The target is a putative two component transcriptional regulator of the winged helix family, from Paludibacter.

Target sequence: MENERIIFKAHSEALEKLLKTPSYTIGAYSIDVQKKTLTLGAETTRLTNKELHLLILLAANPNVMLERKYLLETIWDENNYFNGRSMDVYLCKLRKLLKADTNLIIINIHGKGYKLIAPSK

Starting binder: SREEAIENLARLLKIMEAGEKEAREAFRKARSAEEYRRIKRQEREFMKEAGDLERELLEDIAQ

The predicted pose of the binder on its target:
């Protein structure tokens, strides 16, 4: 197997493991993995697969930069010329989805990756 | 907030500009009609994703 295929398999297995946890908390929000929902108080929003996957990766790694290559290899296939820019659009969607909690900030680190800034604890 | 929506829109517009530049490079490298059509389909999908979000952000700013 080529190194790229081995890397994708390892990253995909990491995502599979994260998907086994039934719920995540990110700031004031809760994520239901099976239902693919994001909830704040009484308001619940349905998530696409890519939104869910990005959110749980960020929720599991708060305050840590996740590299673009890692995110793309874990969540996207490599057959689409627009995967990188599609990911950037999805991160803008996540900023909108998380806007009610002002302690959550998603930053782009100079095209190198993304970081969820969240309070400790 | 309205300010956060404006900032997010500015980010999105830069992402769309970057995607347009990358599309031109992808078309320049295309070697067959089938590859051209595939890239065109993928560009259309990306632009729909970006355009849908642009509309949502503009609605947020209007509120």
């Amino acid at each position: 197997m080529e190194n790229e295929r081995i890397i994708f398999k390892a990253h995909s297995e990491a995502l599979e493991k994260l998907l086994k946890t039934p719920s995540y908390t990110i700031g004031a929000y809760s994520i239901d993995v099976q239902k693919k929902t994001l909830t704040l108080g009484a308001e619940t929003t349905r998530l696409t697969n890519k939104e869910l996957h990005l959110l749980i990766l960020l929720a599991a790694n708060p305050n840590v930069m996740l590299e673009r290559k890692y995110l793309l290899e874990t969540i996207w296939d490599e057959n689409n010329y627009f995967n990188g820019r599609s990911m950037d659009v999805y991160l803008c969607k996540l900023r909108k989805l998380l806007k009610a909690d002002t302690n959550l900030i998603i930053i782009n680190i100079h095209g190198k990756g993304y970081k969820l800034i969240a309070p400790s604890k | 907030s309205r300010e956060e929506a404006i900032e997010n829109l500015a980010r999105l517009l830069k992402i769309m500009e970057a995607g347009e530049k990358e599309a031109r490079e992808a078309f320049r490298k295309a070697r067959s009609a089938e590859e051209y059509r595939r890239i065109k389909r993928q560009e259309r999908e990306f632009m729909k994703e970006a355009g849908d979000l642009e509309r949502e952000l503009l609605e947020d700013i209007a509120q």

All structures and binding outcomes here come from computation, not measurement.

Q: The starting binder is the first template, the design to beat. Its Gly19 grazes the target's Phe82 and Arg85, and its Glu43 rests on Phe82. What does G19F/E43N do?

A: Predicted binding is reduced. Phe19 packs against both target residues, but Asn43 nearly lets go of Phe82, and binder residues 22, 23 and 42 each lose a contact. These losses may outweigh the new packing.

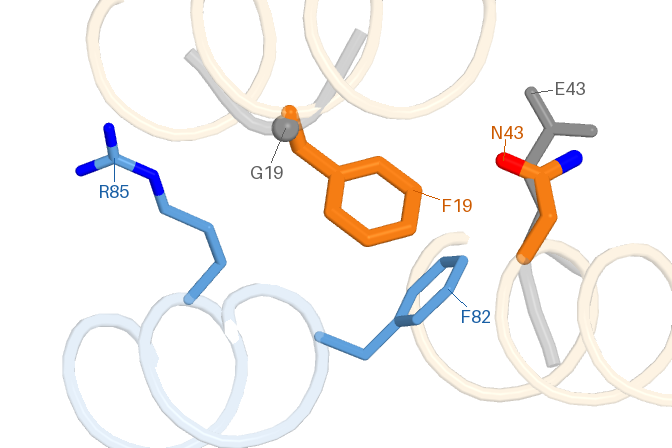
G19F/E43N near the target's Phe82 and Arg85, with old side chains gray, new ones orange and target residues blue. Only one of the repeated predictions is pictured each time, with dashes for its possible hydrogen bonds; a bond that most other predictions lack is treated as absent in the text.

Q: Binder Leu57 leans on target Lys96, while Asp60 forms salt bridges with Lys96 and Lys99. How does L57N/D60S fare?

A: It falls far behind in the prediction, with no reliable placement on the target. Removing both a greasy contact and a negative charge probably leaves the lysines poorly matched.

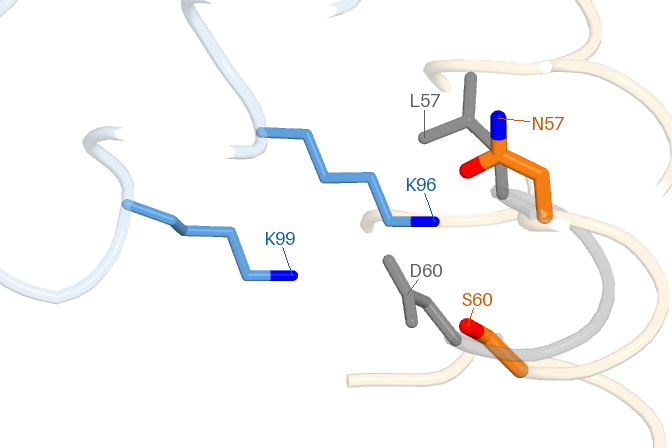
L57N/D60S beside target Lys96 and Lys99.

Q: What about A26S/A50V? Binder Ala26 touches target Tyr81, and Ala50 brushes Val89.

A: The pair is predicted to destabilize the complex greatly. Both positions keep similar contacts, but binder Asn8 loses its hold on target Cys92 and Arg95. Why that distant contact suffers is unclear.

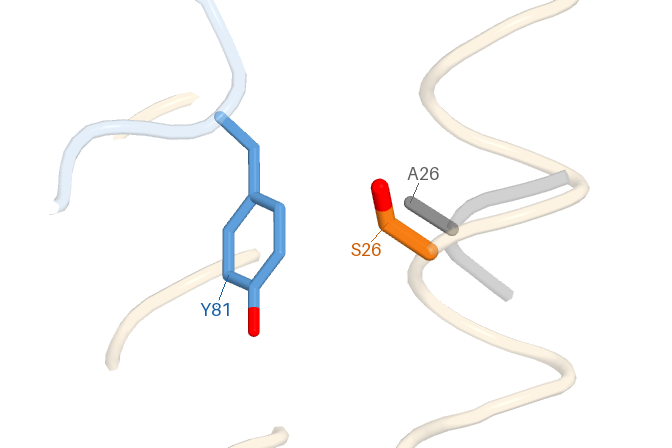
A26S next to target Tyr81.

Q: Binder Glu4 hardly reaches target Lys99. Gln42, on helix 2, sits against target Asn80 and Phe82 and hydrogen bonds to Tyr81's backbone. What happens with E4V/Q42D?

A: This is predicted to stabilize the complex and becomes the template. Asp42 keeps glutamine's contacts and adds a hydrogen bond to Asn80, while Val4 has no consistent partner. The shorter, acidic side chain may suit this loop, though the substitutions are not tested separately.

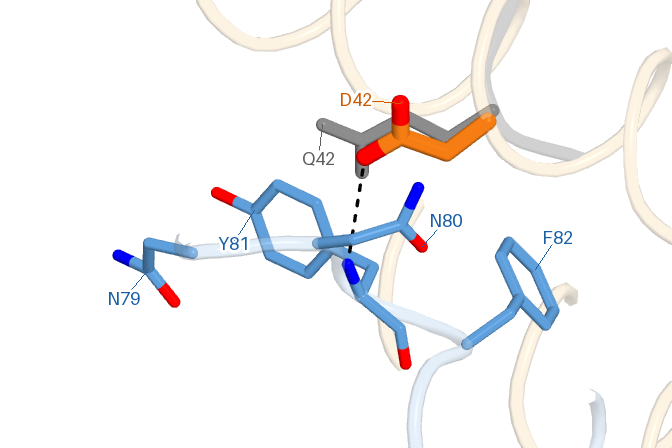
Q42D at the target loop spanning Asn79 to Phe82.

Q: Binder Gly19 skims target Phe82 and Arg85, Glu22 pairs with Arg85, Leu53 lies on Cys92 and Lys93, and Leu57 now just grazes Lys96. Where does G19A/E22A/L53Y/L57N land?

A: It is expected to be a much weaker binder, and its position on the target is uncertain. Losing the salt bridge or crowding position 53 could each contribute.

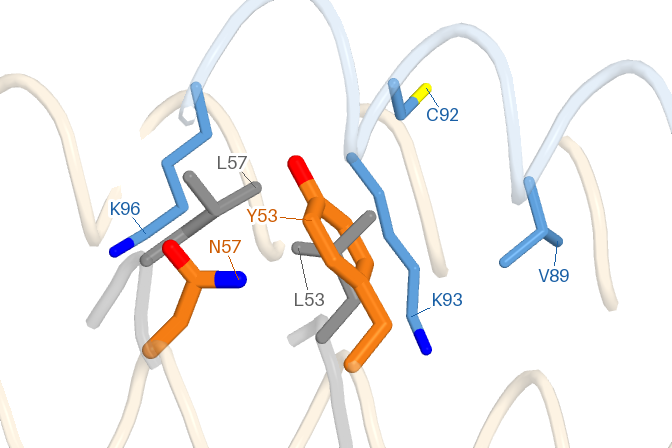
L53Y and L57N with target Val89, Cys92, Lys93 and Lys96.

Q: What does I39Y/D42F do, given that binder Ile39 contacts target Tyr81, and Asp42 hydrogen bonds to Asn80 and Tyr81?

A: Predicted binding drops sharply, and no convincing bound arrangement emerges. Phenylalanine's side chain cannot replace aspartate's hydrogen bonds, and two rings may overfill the space beside the loop.

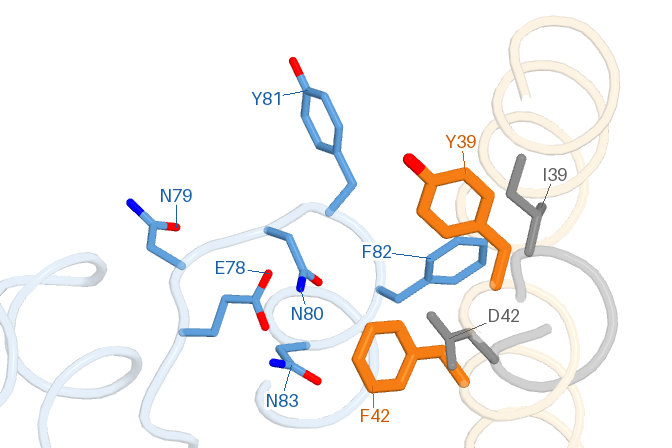
I39Y/D42F facing the target's Glu78 to Asn83 stretch.

Q: Binder Leu53 packs against Cys92 and Lys93 on the target helix. How does L53M compare?

A: It is a far poorer predicted binder. Met53 keeps both contacts and even reaches Lys96, so lost contacts do not explain the result. Branched leucine may simply fit more snugly than flexible methionine.

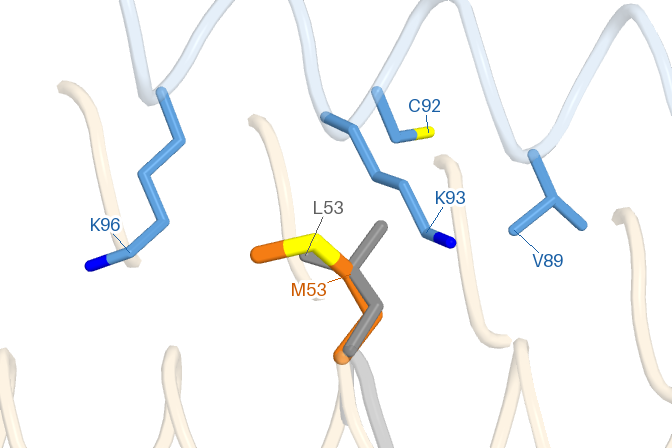
L53M among target Val89, Cys92, Lys93 and Lys96.

Q: Binder Glu22 makes a salt bridge with target Arg85, and Glu49 hydrogen bonds to Ser86. What follows from E22G/E49Q?

A: The variant comes out far behind in the prediction. Both interactions disappear: Gly22 only skims target Tyr81, and Gln49 rests on Tyr90. Contacts around the target loop also rearrange. The lost polar pairings are likely costs, and glycine may loosen helix 1.

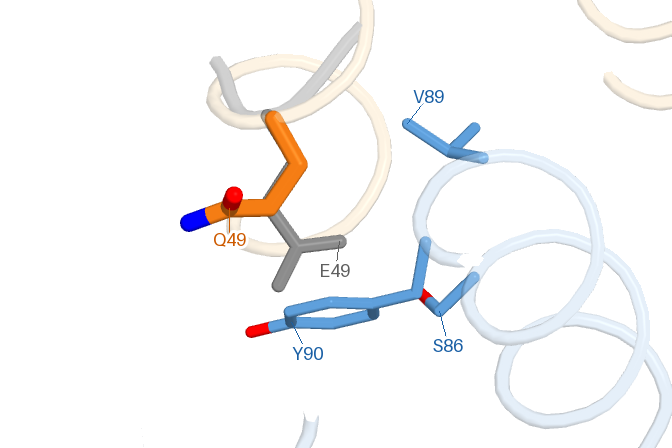
E49Q near target Ser86, Val89 and Tyr90.

Q: Binder Gly19 still makes only glancing contact with target Phe82 and Arg85. What does G19F do alone?

A: Predicted binding is improved, making this the template. Phe19 packs against both residues, probably filling space that glycine left empty. Binder Ile39 gains contact with Phe82 as Glu43 and Phe46 lose it, and Glu45 gains a hydrogen bond to target Asn80. The first round's setback may therefore reflect E43N or the different template.

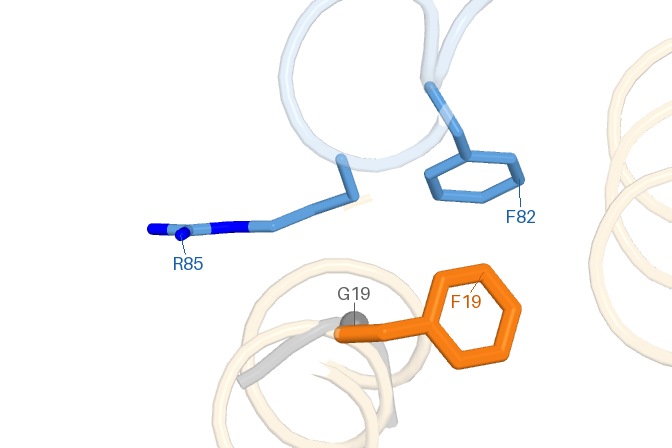
G19F beside target Phe82 and Arg85.

Q: Binder Glu35 and Arg38 brush target Tyr81, Ile39 contacts Tyr81 and Phe82, and Glu43 grazes Phe82. How does E35D/R38K/I39V/E43A fare?

A: It comes out ahead in the prediction and takes over as template. Lys38 hydrogen bonds to target Asn79's backbone and packs against Asn79 and Tyr81. Ala43 settles on Phe82, while Asp35 and Val39 keep their predecessors' contacts. Smaller side chains may let the loop nestle closer, but no single substitution can take the credit.

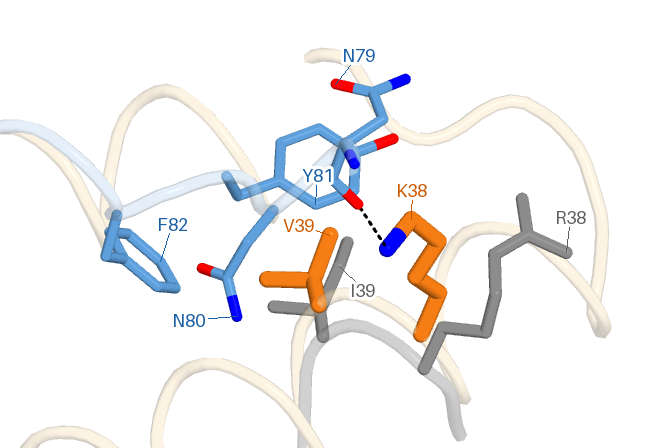
R38K and I39V along target Asn79, Asn80, Tyr81 and Phe82.

Q: Binder Val4 has no regular partner, Ala23 touches target Phe82, Val39 meets Tyr81 and Phe82, and Asp60 pairs with Lys96 and Lys99. What about V4D/A23Y/V39M/D60E?

A: The set is predicted to destabilize the complex severely. Asp4 stays unengaged and Tyr23 retains Phe82, but Met39 and binder Ala26 lose Tyr81, and Glu60 pairs only with Lys96. Bulk near the loop and the missing salt bridge are both plausible causes.

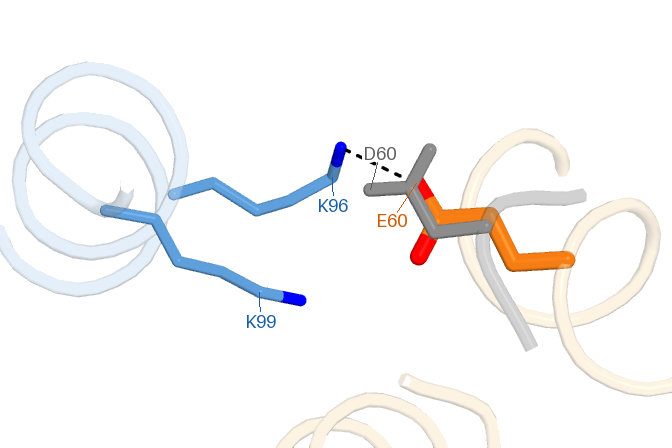
D60E with target Lys96 and Lys99.

Q: Neither Val4 nor Met16 of the binder touches the target consistently. What is the effect of V4L/M16E?

A: Predicted binding is essentially unchanged, so the template stays. Neither replacement engages the target, which probably explains the tolerance.

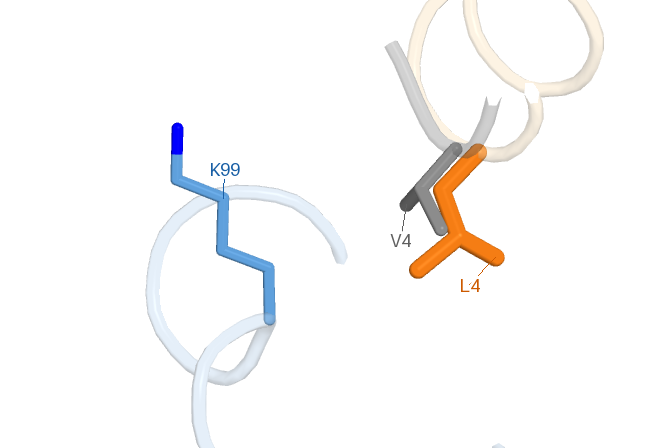
V4L shown with target Lys99.

Q: Binder Ile15 sits against target Arg85, Asp88 and Val89, Glu22 pairs with Arg85, Ala50 skims Val89, and Glu56 leans on Lys96. How does I15F/E22Q/A50I/E56Y turn out?

A: A much weaker binder is expected, with no dependable docking position. Three larger side chains may crowd the target helix, and Gln22 cannot form a salt bridge.

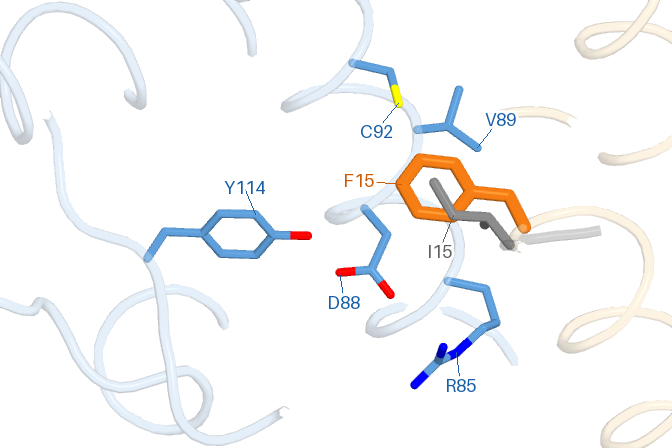
I15F, overlaid on the template's pose, with target Arg85, Asp88, Val89, Cys92 and Tyr114.

Q: Binder Glu45 hydrogen bonds to target Asn80. What does E45Q change?

A: The prediction is about level with the template, which is kept. Gln45 barely reaches Asn80, and binder Asn8 loses its hydrogen bond to target Cys92. New contacts, including a salt bridge from binder Glu56 to target Lys93, may compensate.

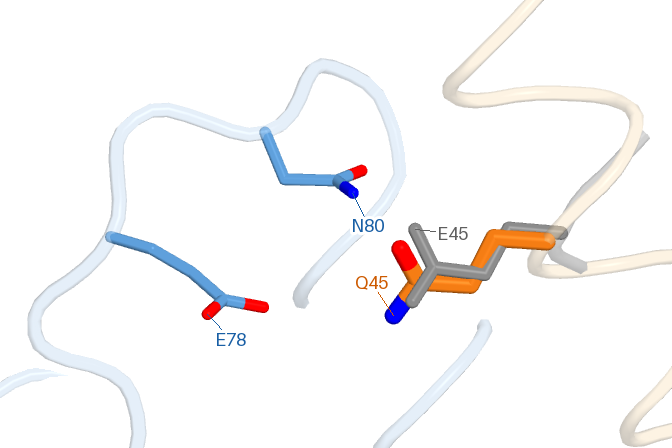
E45Q near target Glu78 and Asn80.

Q: And M16E/E45Q together, replacing the binder's unengaged Met16 and its Asn80-bonded Glu45?

A: Predicted binding again holds steady, as does the template. Glu16 stays clear of the target, and Gln45 now keeps the hydrogen bond, though binder Phe19 and Ala26 each lose a contact. Position 45 apparently needs no charge.

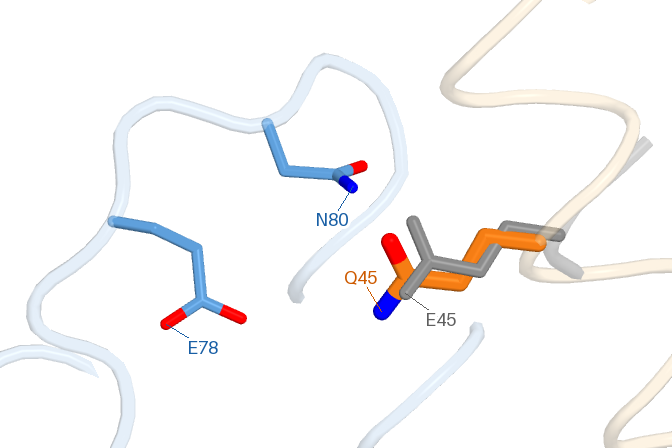
E45Q in the double variant, with target Glu78 and Asn80.

Q: Binder Val39 lies against target Tyr81 and Phe82. How does V39F do?

A: It is a poorer predicted binder. Phe39 keeps only Tyr81, while binder Phe19 loses target Arg85 and Lys38 loses Tyr81. The ring seems too big here, consistent with the earlier setbacks involving tyrosine and methionine at this position.

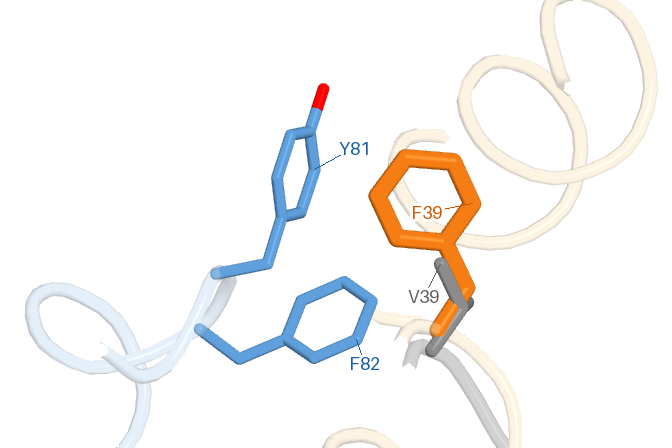
V39F against target Tyr81 and Phe82.

The best design comes from round ten and carries E4V/G19F/E35D/R38K/I39V/Q42D/E43A. It is a far better predicted binder than the start, with a confidently modelled interface.

Final binder: SREVAIENLARLLKIMEAFEKEAREAFRKARSAEDYRKVKRDAREFMKEAGDLERELLEDIAQ

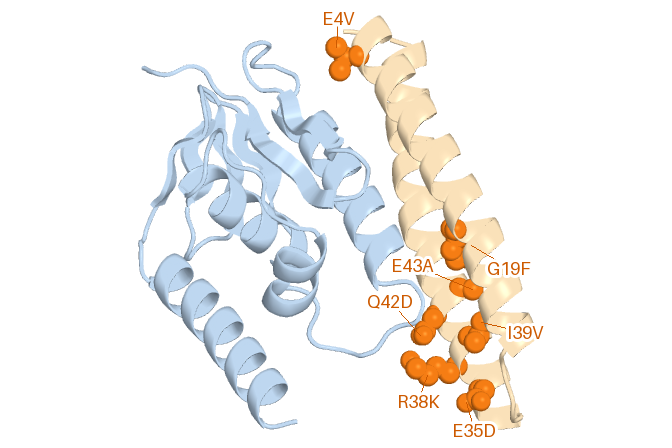
The final complex, with the target pale blue, the binder pale orange and the changed side chains as orange spheres.

At the target's Asn79 to Phe82 loop, the predictions favor an aromatic ring at binder position 19, compact nonpolar side chains at 23, 26, 39 and 43, and hydrogen bonding from Lys38 and Asp42. Along the target helix, the favored design packs with Ile15, Phe46 and Leu53, and makes hydrogen bonds from Asn8 to Cys92 and from Glu49 to Ser86. It also places acids opposite basic target residues: Glu22 at Arg85, and Asp60 at Lys96 and Lys99.

The predictions argue most directly against phenylalanine at 39 and methionine at 53. Replacing Glu22 or Asp60, or enlarging Ala50, also accompanies large predicted losses, though always alongside other substitutions. Binder positions 4, 16 and 45 appear more forgiving.